# Side-chain swaps in a nanobody against a Fusibacter protein

The target is a putative Se/S carrier protein-like domain-containing protein from Fusibacter, possibly just one domain of it. Its site combines charged, polar and hydrophobic helix residues with a short stretch of loop.

Target sequence: MLIAFESTHKAIRTERLLLDQMDIDMIPTPREIGASCGLSITFQIADLEIVKRCLLEEDKTGISLYQYNKEDEVKAIQKSWED

Starting nanobody (VHH): QVQLQESGGGLVQAGGSLRLSCAASGSTSNIFRMGWYRQAPGKEREFVAGIGIAGKTRYADSVKGRFTISRDNAKNTVYLQMNSLKPEDTAVYYCAVGLWPSVYAPIGTVEGYDYWGQGTQVTVSS

Structure prediction before any mutation:
Amino acid sequence: MLIAFESTHKAIRTERLLLDQMDIDMIPTPREIGASCGLSITFQIADLEIVKRCLLEEDKTGISLYQYNKEDEVKAIQKSWED
Amino acid sequence: QVQLQESGGGLVQAGGSLRLSCAASGSTSNIFRMGWYRQAPGKEREFVAGIGIAGKTRYADSVKGRFTISRDNAKNTVYLQMNSLKPEDTAVYYCAVGLWPSVYAPIGTVEGYDYWGQGTQVTVSS
């Protein structure tokens, strides 16, 4: 799973919220997503519900969720935060 | 409004093992981290181990490889398995929990925890 950000501030804030809770990586945003800030966070799909809980009270404007697989170029599929 | 109940402390010979437990009750839905601290007489309270809600762990260097932290999110309970105990491990051990706003503080800091247990004595004899 991948979180893309429109701003560096939101990327850093999200990293701080997740870093001590689960395994994450900060990576350059993959080209197929096209986010303006160029930073993304990857995490395990098993942690998705916990990520949603950590971000429950956050303003999600400019924060996008993707199903993402490095081995499959076509798998950058945007997902809803509400589900 | 979280209450913490520690158990499992006691007297053990050096090289022995103990398992500490701490159950949280009350308003537990926003517990995002759980941890263990200890305080020896005349010393400051020090971080021992912490665990995030998704299971990421962190240990003080002095206990790494000997102590294992775990949690049961369904029971809101944290455990500390203490192996290869040394006399230097003698202290009062405190359970601590951090709620959502405290997650901005690093897991190894006192500021990262909002509620504290009363402590359980661990004594390791030579």
């Amino acid at each position: 799973m991948l979180i893309a950000f429109e701003s560096t501030h939101k990327a850093i804030r999200t990293e701080r919220l997740l870093l001590d809770q689960m395994d994450i990586d900060m990576i350059p945003t993959p080209r197929e997503i096209g986010a303006s800030c160029g930073l993304s966070i990857t995490f395990q799909i098993a942690d998705l519900e916990i990520v949603k809980r950590c971000l429950l009270e956050e303003d999600k404007t400019g924060i996008s969720l993707y199903q993402y697989n490095k081995e499959d170029e076509v798998k950058a599929i945007q997902k809803s935060w509400e589900d | 409004q979280v209450q913490l109940q520690e158990s499992g402390g006691g007297l053990v010979q050096a090289g022995g093992s103990l398992r500490l437990s701490c159950a949280a009750s009350g308003s537990t839905s926003n517990i995002f981290r759980m941890g263990w601290y200890r305080q020896a007489p005349g010393k400051e309270r020090e971080f021992v181990a912490g665990i995030g809600i998704a299971g990421k762990t962190r240990y003080a260097d002095s206990v790494k490889g000997r102590f294992t932290i775990s949690r049961d999110n369904a029971k809101n309970t944290v455990y500390l398995q203490m192996n290869s105990l040394k006399p230097e491990d003698t202290a009062v051990y405190y359970c601590a929990v951090g709620l959502w706003p405290s997650v901005y503080a690093p897991i190894g800091t006192v500021e990262g925890y909002d509620y504290w247990g009363q402590g359980t004595q661990v004594t390791v004899s030579s």

Numbering runs sequentially along each chain, with no antibody scheme. All structures and binding changes here are computed predictions, not observations.

At the start, the binder's CDR1 lays Phe32 against target Arg53 and Cys54, and pairs Arg33 with target Asp20. CDR2 follows target Leu19 to Met22, while CDR3 reaches target Arg13, Leu17, Asp20, Glu57 and Glu58. Each variant is compared with the baseline, the best design so far.

## Arg33Leu/Pro101Leu/Val103Pro

In which direction does Arg33Leu/Pro101Leu/Val103Pro push binding?

Prediction: Upward. Binder position 33 gives up its salt bridge to target Asp20, but Leu101 packs against target Leu17, Gln21 and Cys54, where proline made no steady contact. Pro103 settles onto target Arg16 and Leu17, which valine only grazed. Binder Asn30 gains a hydrogen bond to target Arg53, while Trp100 and Tyr104 lose their holds on target Glu57 and Arg13, respectively.

New hydrophobic packing may outweigh the losses, though no single swap can take the credit. All three enter the baseline.

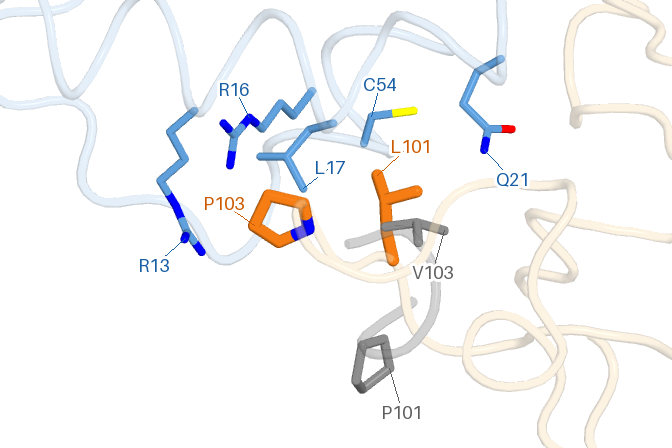
Val103Pro and Pro101Leu near target Arg13, Arg16, Leu17, Gln21 and Cys54, with the old binder laid onto the new pose (old side chains gray, new orange, target blue). Each close-up shows one of several predicted models, with close polar atoms joined by dashes; the text counts only contacts that most of the models share.

## Phe32Tyr

Is it true that Phe32Tyr would leave binding unaffected?

Prediction: Yes, essentially unaffected. The ring stays against target Cys54 and trades target Arg53 for Gln21, while binder Lys56 gains a salt bridge to target Asp23. The added hydroxyl seems tolerated without being useful, and the baseline keeps Phe32.

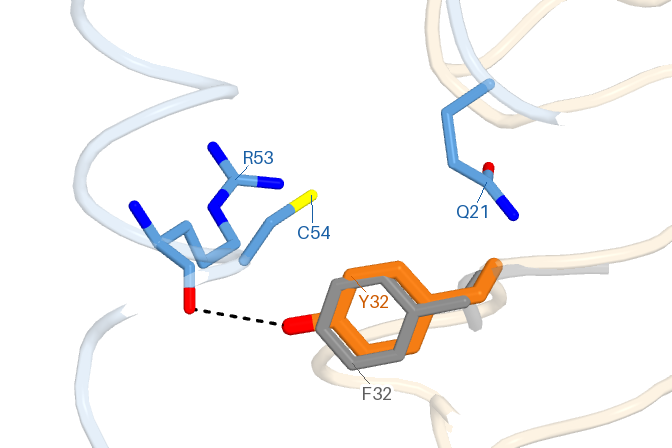
Phe32Tyr beside target Gln21, Arg53 and Cys54.

## Phe32Trp

Does Phe32Trp reduce the binder's hold on the target?

Prediction: Yes, greatly. Phenylalanine rests on target Arg53 and Cys54, whereas the tryptophan variant cannot be placed reliably. The double ring may be too bulky for this spot. Phe32 stays.

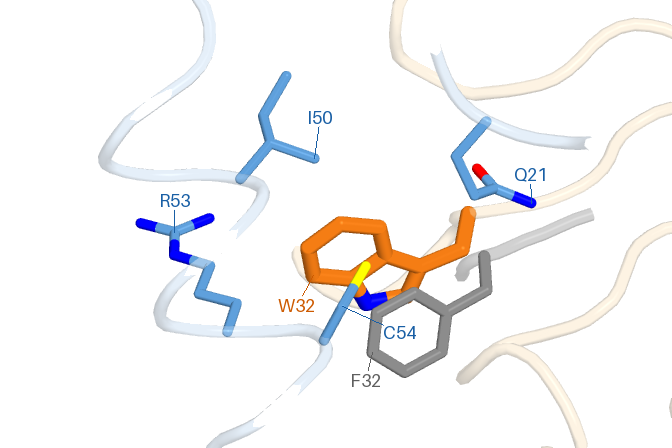
Phe32Trp with target Gln21, Ile50, Arg53 and Cys54.

## Phe32Ser

Which way does Phe32Ser move binding?

Prediction: Sharply downward. No dependable bound structure emerges. Small, polar serine probably cannot replace the ring's packing against target Arg53 and Cys54, and the swap is dropped.

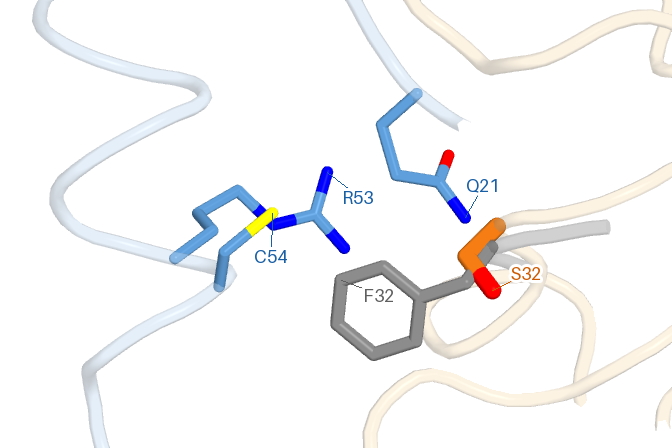
Phe32Ser near target Gln21, Arg53 and Cys54.

## Ile53Trp/Ser102Val/Tyr104Trp

Would Ile53Trp/Ser102Val/Tyr104Trp leave binding as it is?

Prediction: No, binding would drop steeply. In the baseline, binder Ile53 holds target Gln21 through packing and a backbone hydrogen bond, while Ser102 and Tyr104 only brush the target. The variant's placement is uncertain. Crowding by tryptophan is one possibility, but the three effects cannot be separated. None of the swaps is kept.

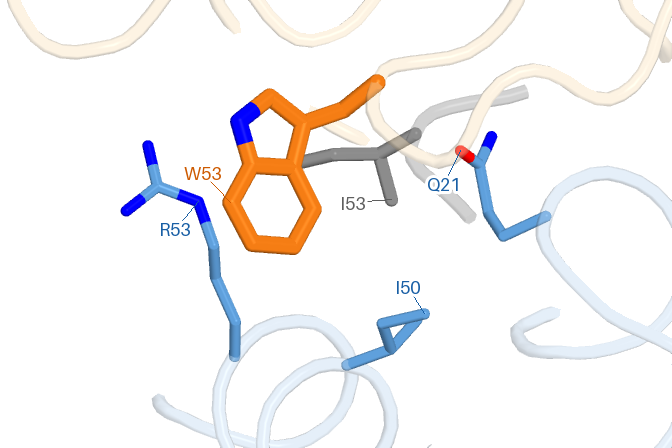
Ile53Trp beside target Gln21, Ile50 and Arg53.

## Lys56Leu

Does Lys56Leu loosen the binder's grip?

Prediction: Yes, severely. Lysine hydrogen-bonds to the backbone of target Leu19 and lies along target Asp20, Gln21 and Met22. With leucine, the binder finds no convincing position. A branched hydrocarbon presumably suits this polar, acidic stretch poorly. Lys56 remains.

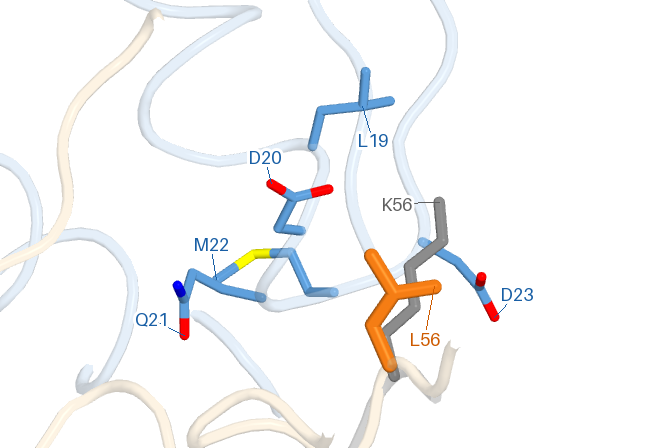
Lys56Leu, laid onto the earlier design's pose, with target Leu19 through Asp23.

## Gly112Ala

In which direction does Gly112Ala push binding?

Prediction: Upward. Neither residue at this CDR3 position touches the target steadily, so contacts do not explain the gain. Alanine restricts the backbone more than glycine and might steady the loop. Ala112 joins the baseline.

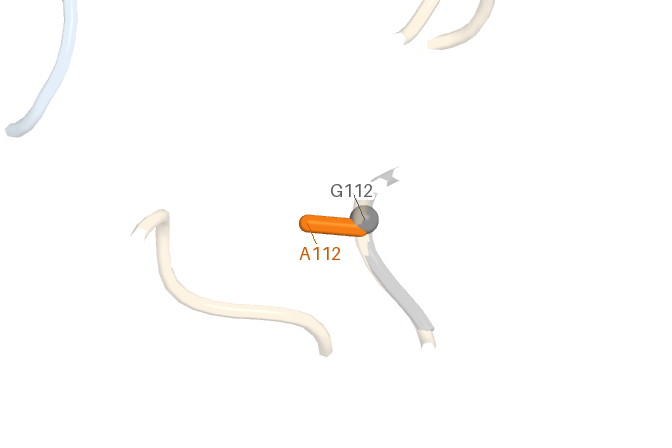
Gly112Ala, with no target residue close enough to draw.

## Ala54Asn/Tyr104Gln/Ile107Arg

Is binding indifferent to Ala54Asn/Tyr104Gln/Ile107Arg?

Prediction: No, it falls a long way. Binder Ala54 normally pairs backbones with target Gln21 and nestles against target Met22 and Ile50. Binder Ile107 holds target Asp20 by packing and a backbone hydrogen bond, while Tyr104 makes only glancing contact. The variant has no trustworthy bound arrangement. Larger polar groups may upset the close fit, though no one swap can be blamed. All are discarded.

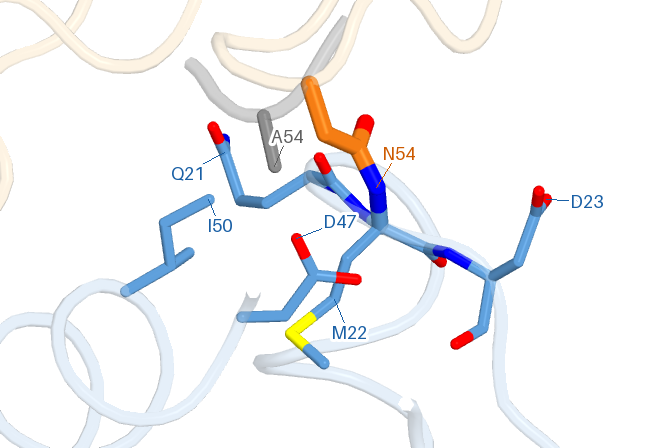
Ala54Asn among target Gln21, Met22, Asp23, Asp47 and Ile50.

## Phe32Met

Does Phe32Met weaken the hold on the target?

Prediction: Yes, by a wide margin. Methionine only skims target Gln21, Arg53 and Cys54, and binder Ile53 stops packing against target Gln21. Hydrophobicity alone appears insufficient, since only a single flat aromatic ring has served here. Phe32 is retained.

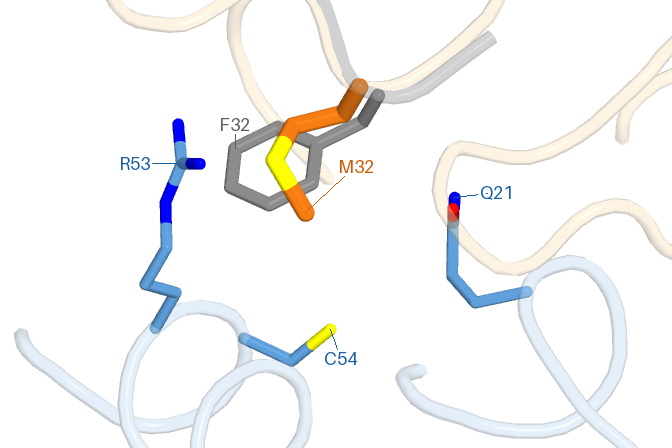
Phe32Met with target Gln21, Arg53 and Cys54.

## Arg58Val

Where does Arg58Val take binding?

Prediction: Nowhere; it stays about level. Neither side chain at this CDR2 position keeps contact with the target, which may be why the charge is dispensable. Binder Lys56 adds a backbone hydrogen bond to target Gln21 without evident benefit. The baseline is unchanged.

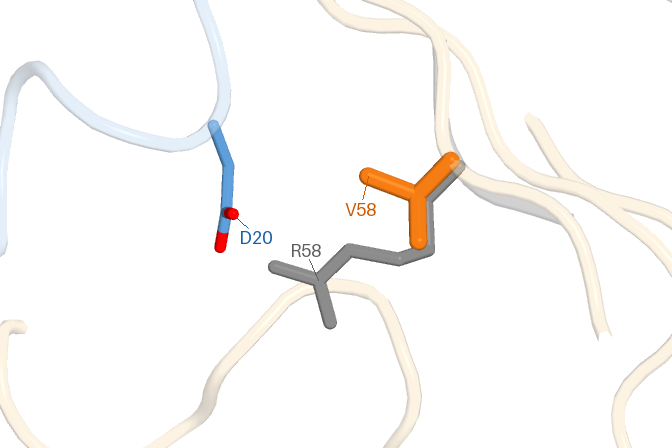
Arg58Val with target Asp20.

## Leu101Met

Is it true that Leu101Met would make no difference to binding?

Prediction: No, binding would drop heavily. Leucine sits against target Gln21 and Cys54, whereas methionine merely grazes target Glu57. Binder Trp100 takes up contact with target Leu17 and Cys54, but binder Asn30, Ala54 and Pro103 lose contacts with target Arg53, Ile50 and Arg13, respectively. Leucine's branched shape may seat the wider interface in a way flexible methionine cannot. Leu101 stays.

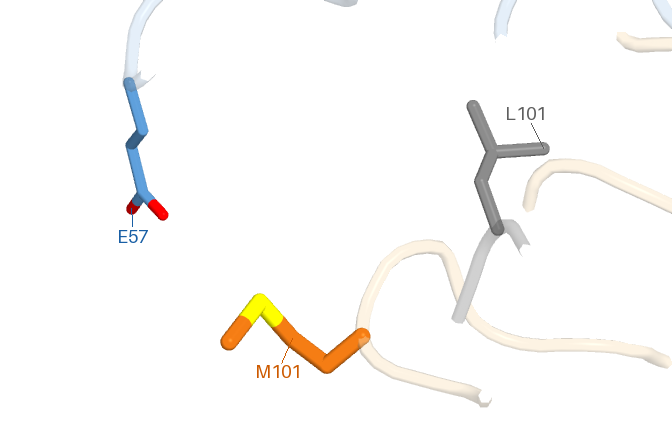
Leu101Met near target Glu57, with the old binder laid onto the new pose.

## Lys56Asn

Does Lys56Asn reduce how well the binder holds on?

Prediction: Yes, the hold is reduced. Asparagine preserves the hydrogen bond to target Leu19, and binder positions 55 and 56 gain backbone bonds to target Gln21, but this residue's packing against target Asp20 disappears. Polarity may explain why it costs less than leucine, while lysine's length and positive charge probably suit the acidic surroundings best. Lys56 is kept.

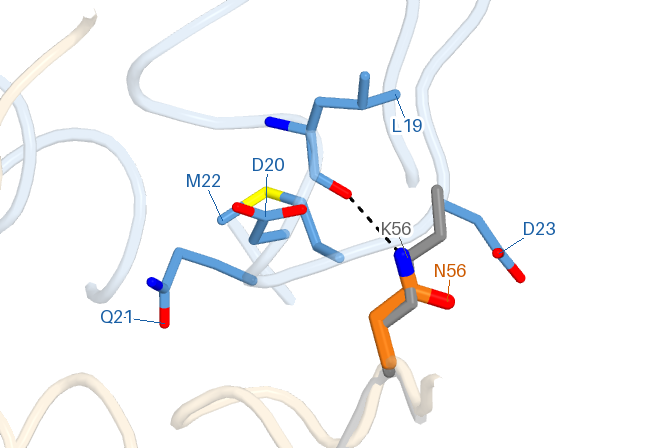
Lys56Asn alongside target Leu19 through Asp23.

## Leu33Ile

Which way does Leu33Ile push binding?

Prediction: Neither way, essentially. Leucine lightly touches target Asp20 and Gln21, and isoleucine just brushes the latter. With so little contact, the placement of the branch seems unimportant. Leu33 remains.

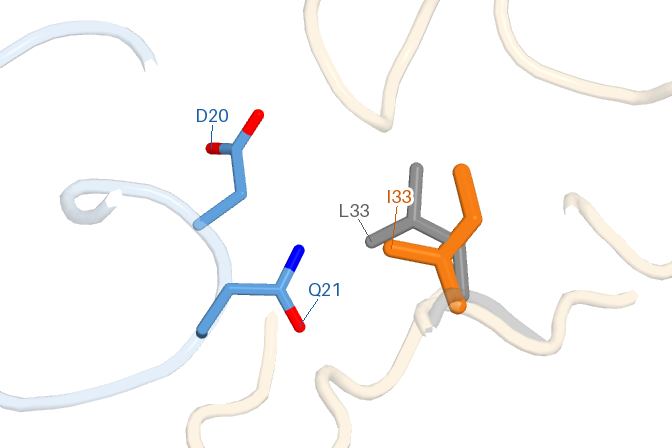
Leu33Ile near target Asp20 and Gln21.

## Gly52Tyr

Would binding be unchanged by Gly52Tyr?

Prediction: No, it would be far weaker. Binder Gly52 lies just within reach of target Asp20 and Gln21, and with tyrosine the complex cannot be modelled with confidence. A large ring probably lacks room here or distorts CDR2. The swap is set aside.

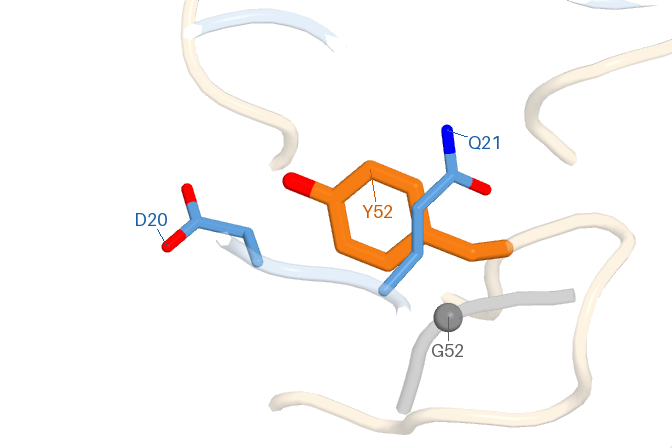
Gly52Tyr beside target Asp20 and Gln21.

## Ile53Leu

Does Ile53Leu lessen the binder's hold?

Prediction: No, the hold becomes firmer. The backbone hydrogen bond to target Gln21 survives, while side-chain packing shifts from that residue to target Ile50. Binder Phe32 also gains packing and a backbone hydrogen bond with target Gln21. Pairing two hydrophobic side chains while Gln21 stays engaged plausibly explains the gain. Leu53 enters the baseline.

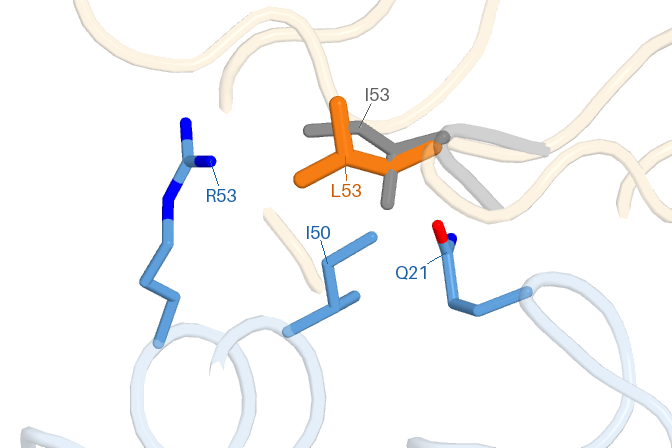
Ile53Leu with target Gln21, Ile50 and Arg53.

## Tyr104Phe

In which direction does Tyr104Phe move binding?

Prediction: It stays about where it is. Both rings only skim target Arg13 and Arg16, so the hydroxyl appears to add little in this baseline. Tyr104 is retained.

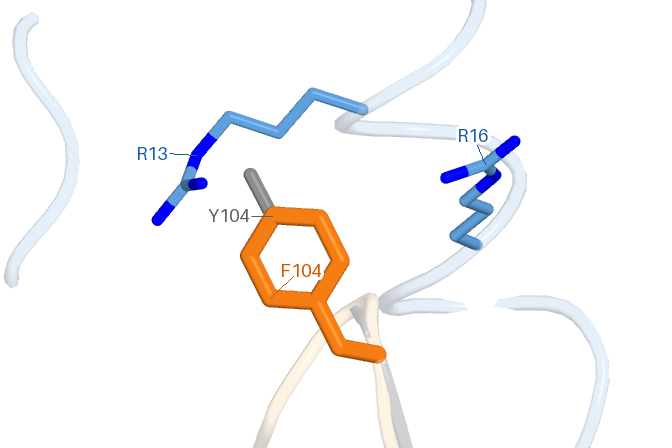
Tyr104Phe near target Arg13 and Arg16.

## What does this target want from a binder?

The best design carries Arg33Leu/Ile53Leu/Pro101Leu/Val103Pro/Gly112Ala. It is predicted to bind far better than the starting nanobody, with moderate confidence in the modelled interface.

Final sequence: QVQLQESGGGLVQAGGSLRLSCAASGSTSNIFLMGWYRQAPGKEREFVAGIGLAGKTRYADSVKGRFTISRDNAKNTVYLQMNSLKPEDTAVYYCAVGLWLSPYAPIGTVEAYDYWGQGTQVTVSS

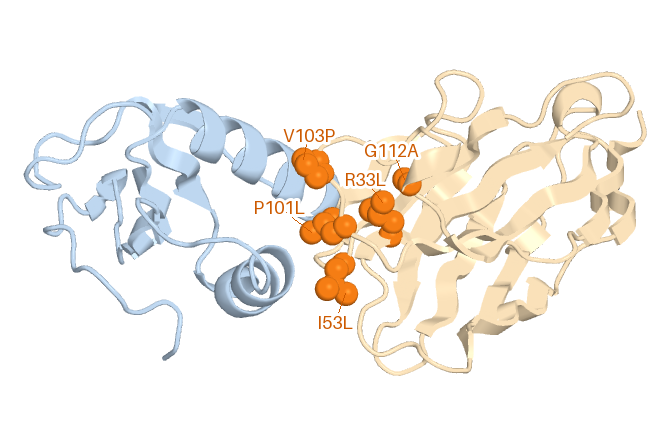
The whole final complex, with the target pale blue, the binder pale orange and side chains that differ from the start as orange spheres.

The predictions favor hydrogen bonds along target Leu19 to Gln21, flanked by closely fitted hydrophobic packing. Target Gln21 is the hub, bonded to the backbones of binder Phe32, Leu53 and Ala54, while the backbone of binder Ile107 holds target Asp20.

On the binder, they favor a single aromatic ring at 32 and leucine at 101 around target Cys54, leucine at 53 against target Ile50, and long, positive lysine at 56 beside the acidic stretch. Binder Ala54, Pro103 and Ile107 supply nonpolar packing, though none is tested alone. Alanine is preferred to glycine at 112, away from the interface, and the single swaps at 33, 58 and 104 matter little.

The predictions argue against tryptophan or serine at binder position 32, methionine at 32 or 101, a bulky ring at 52, and neutral replacements for Lys56.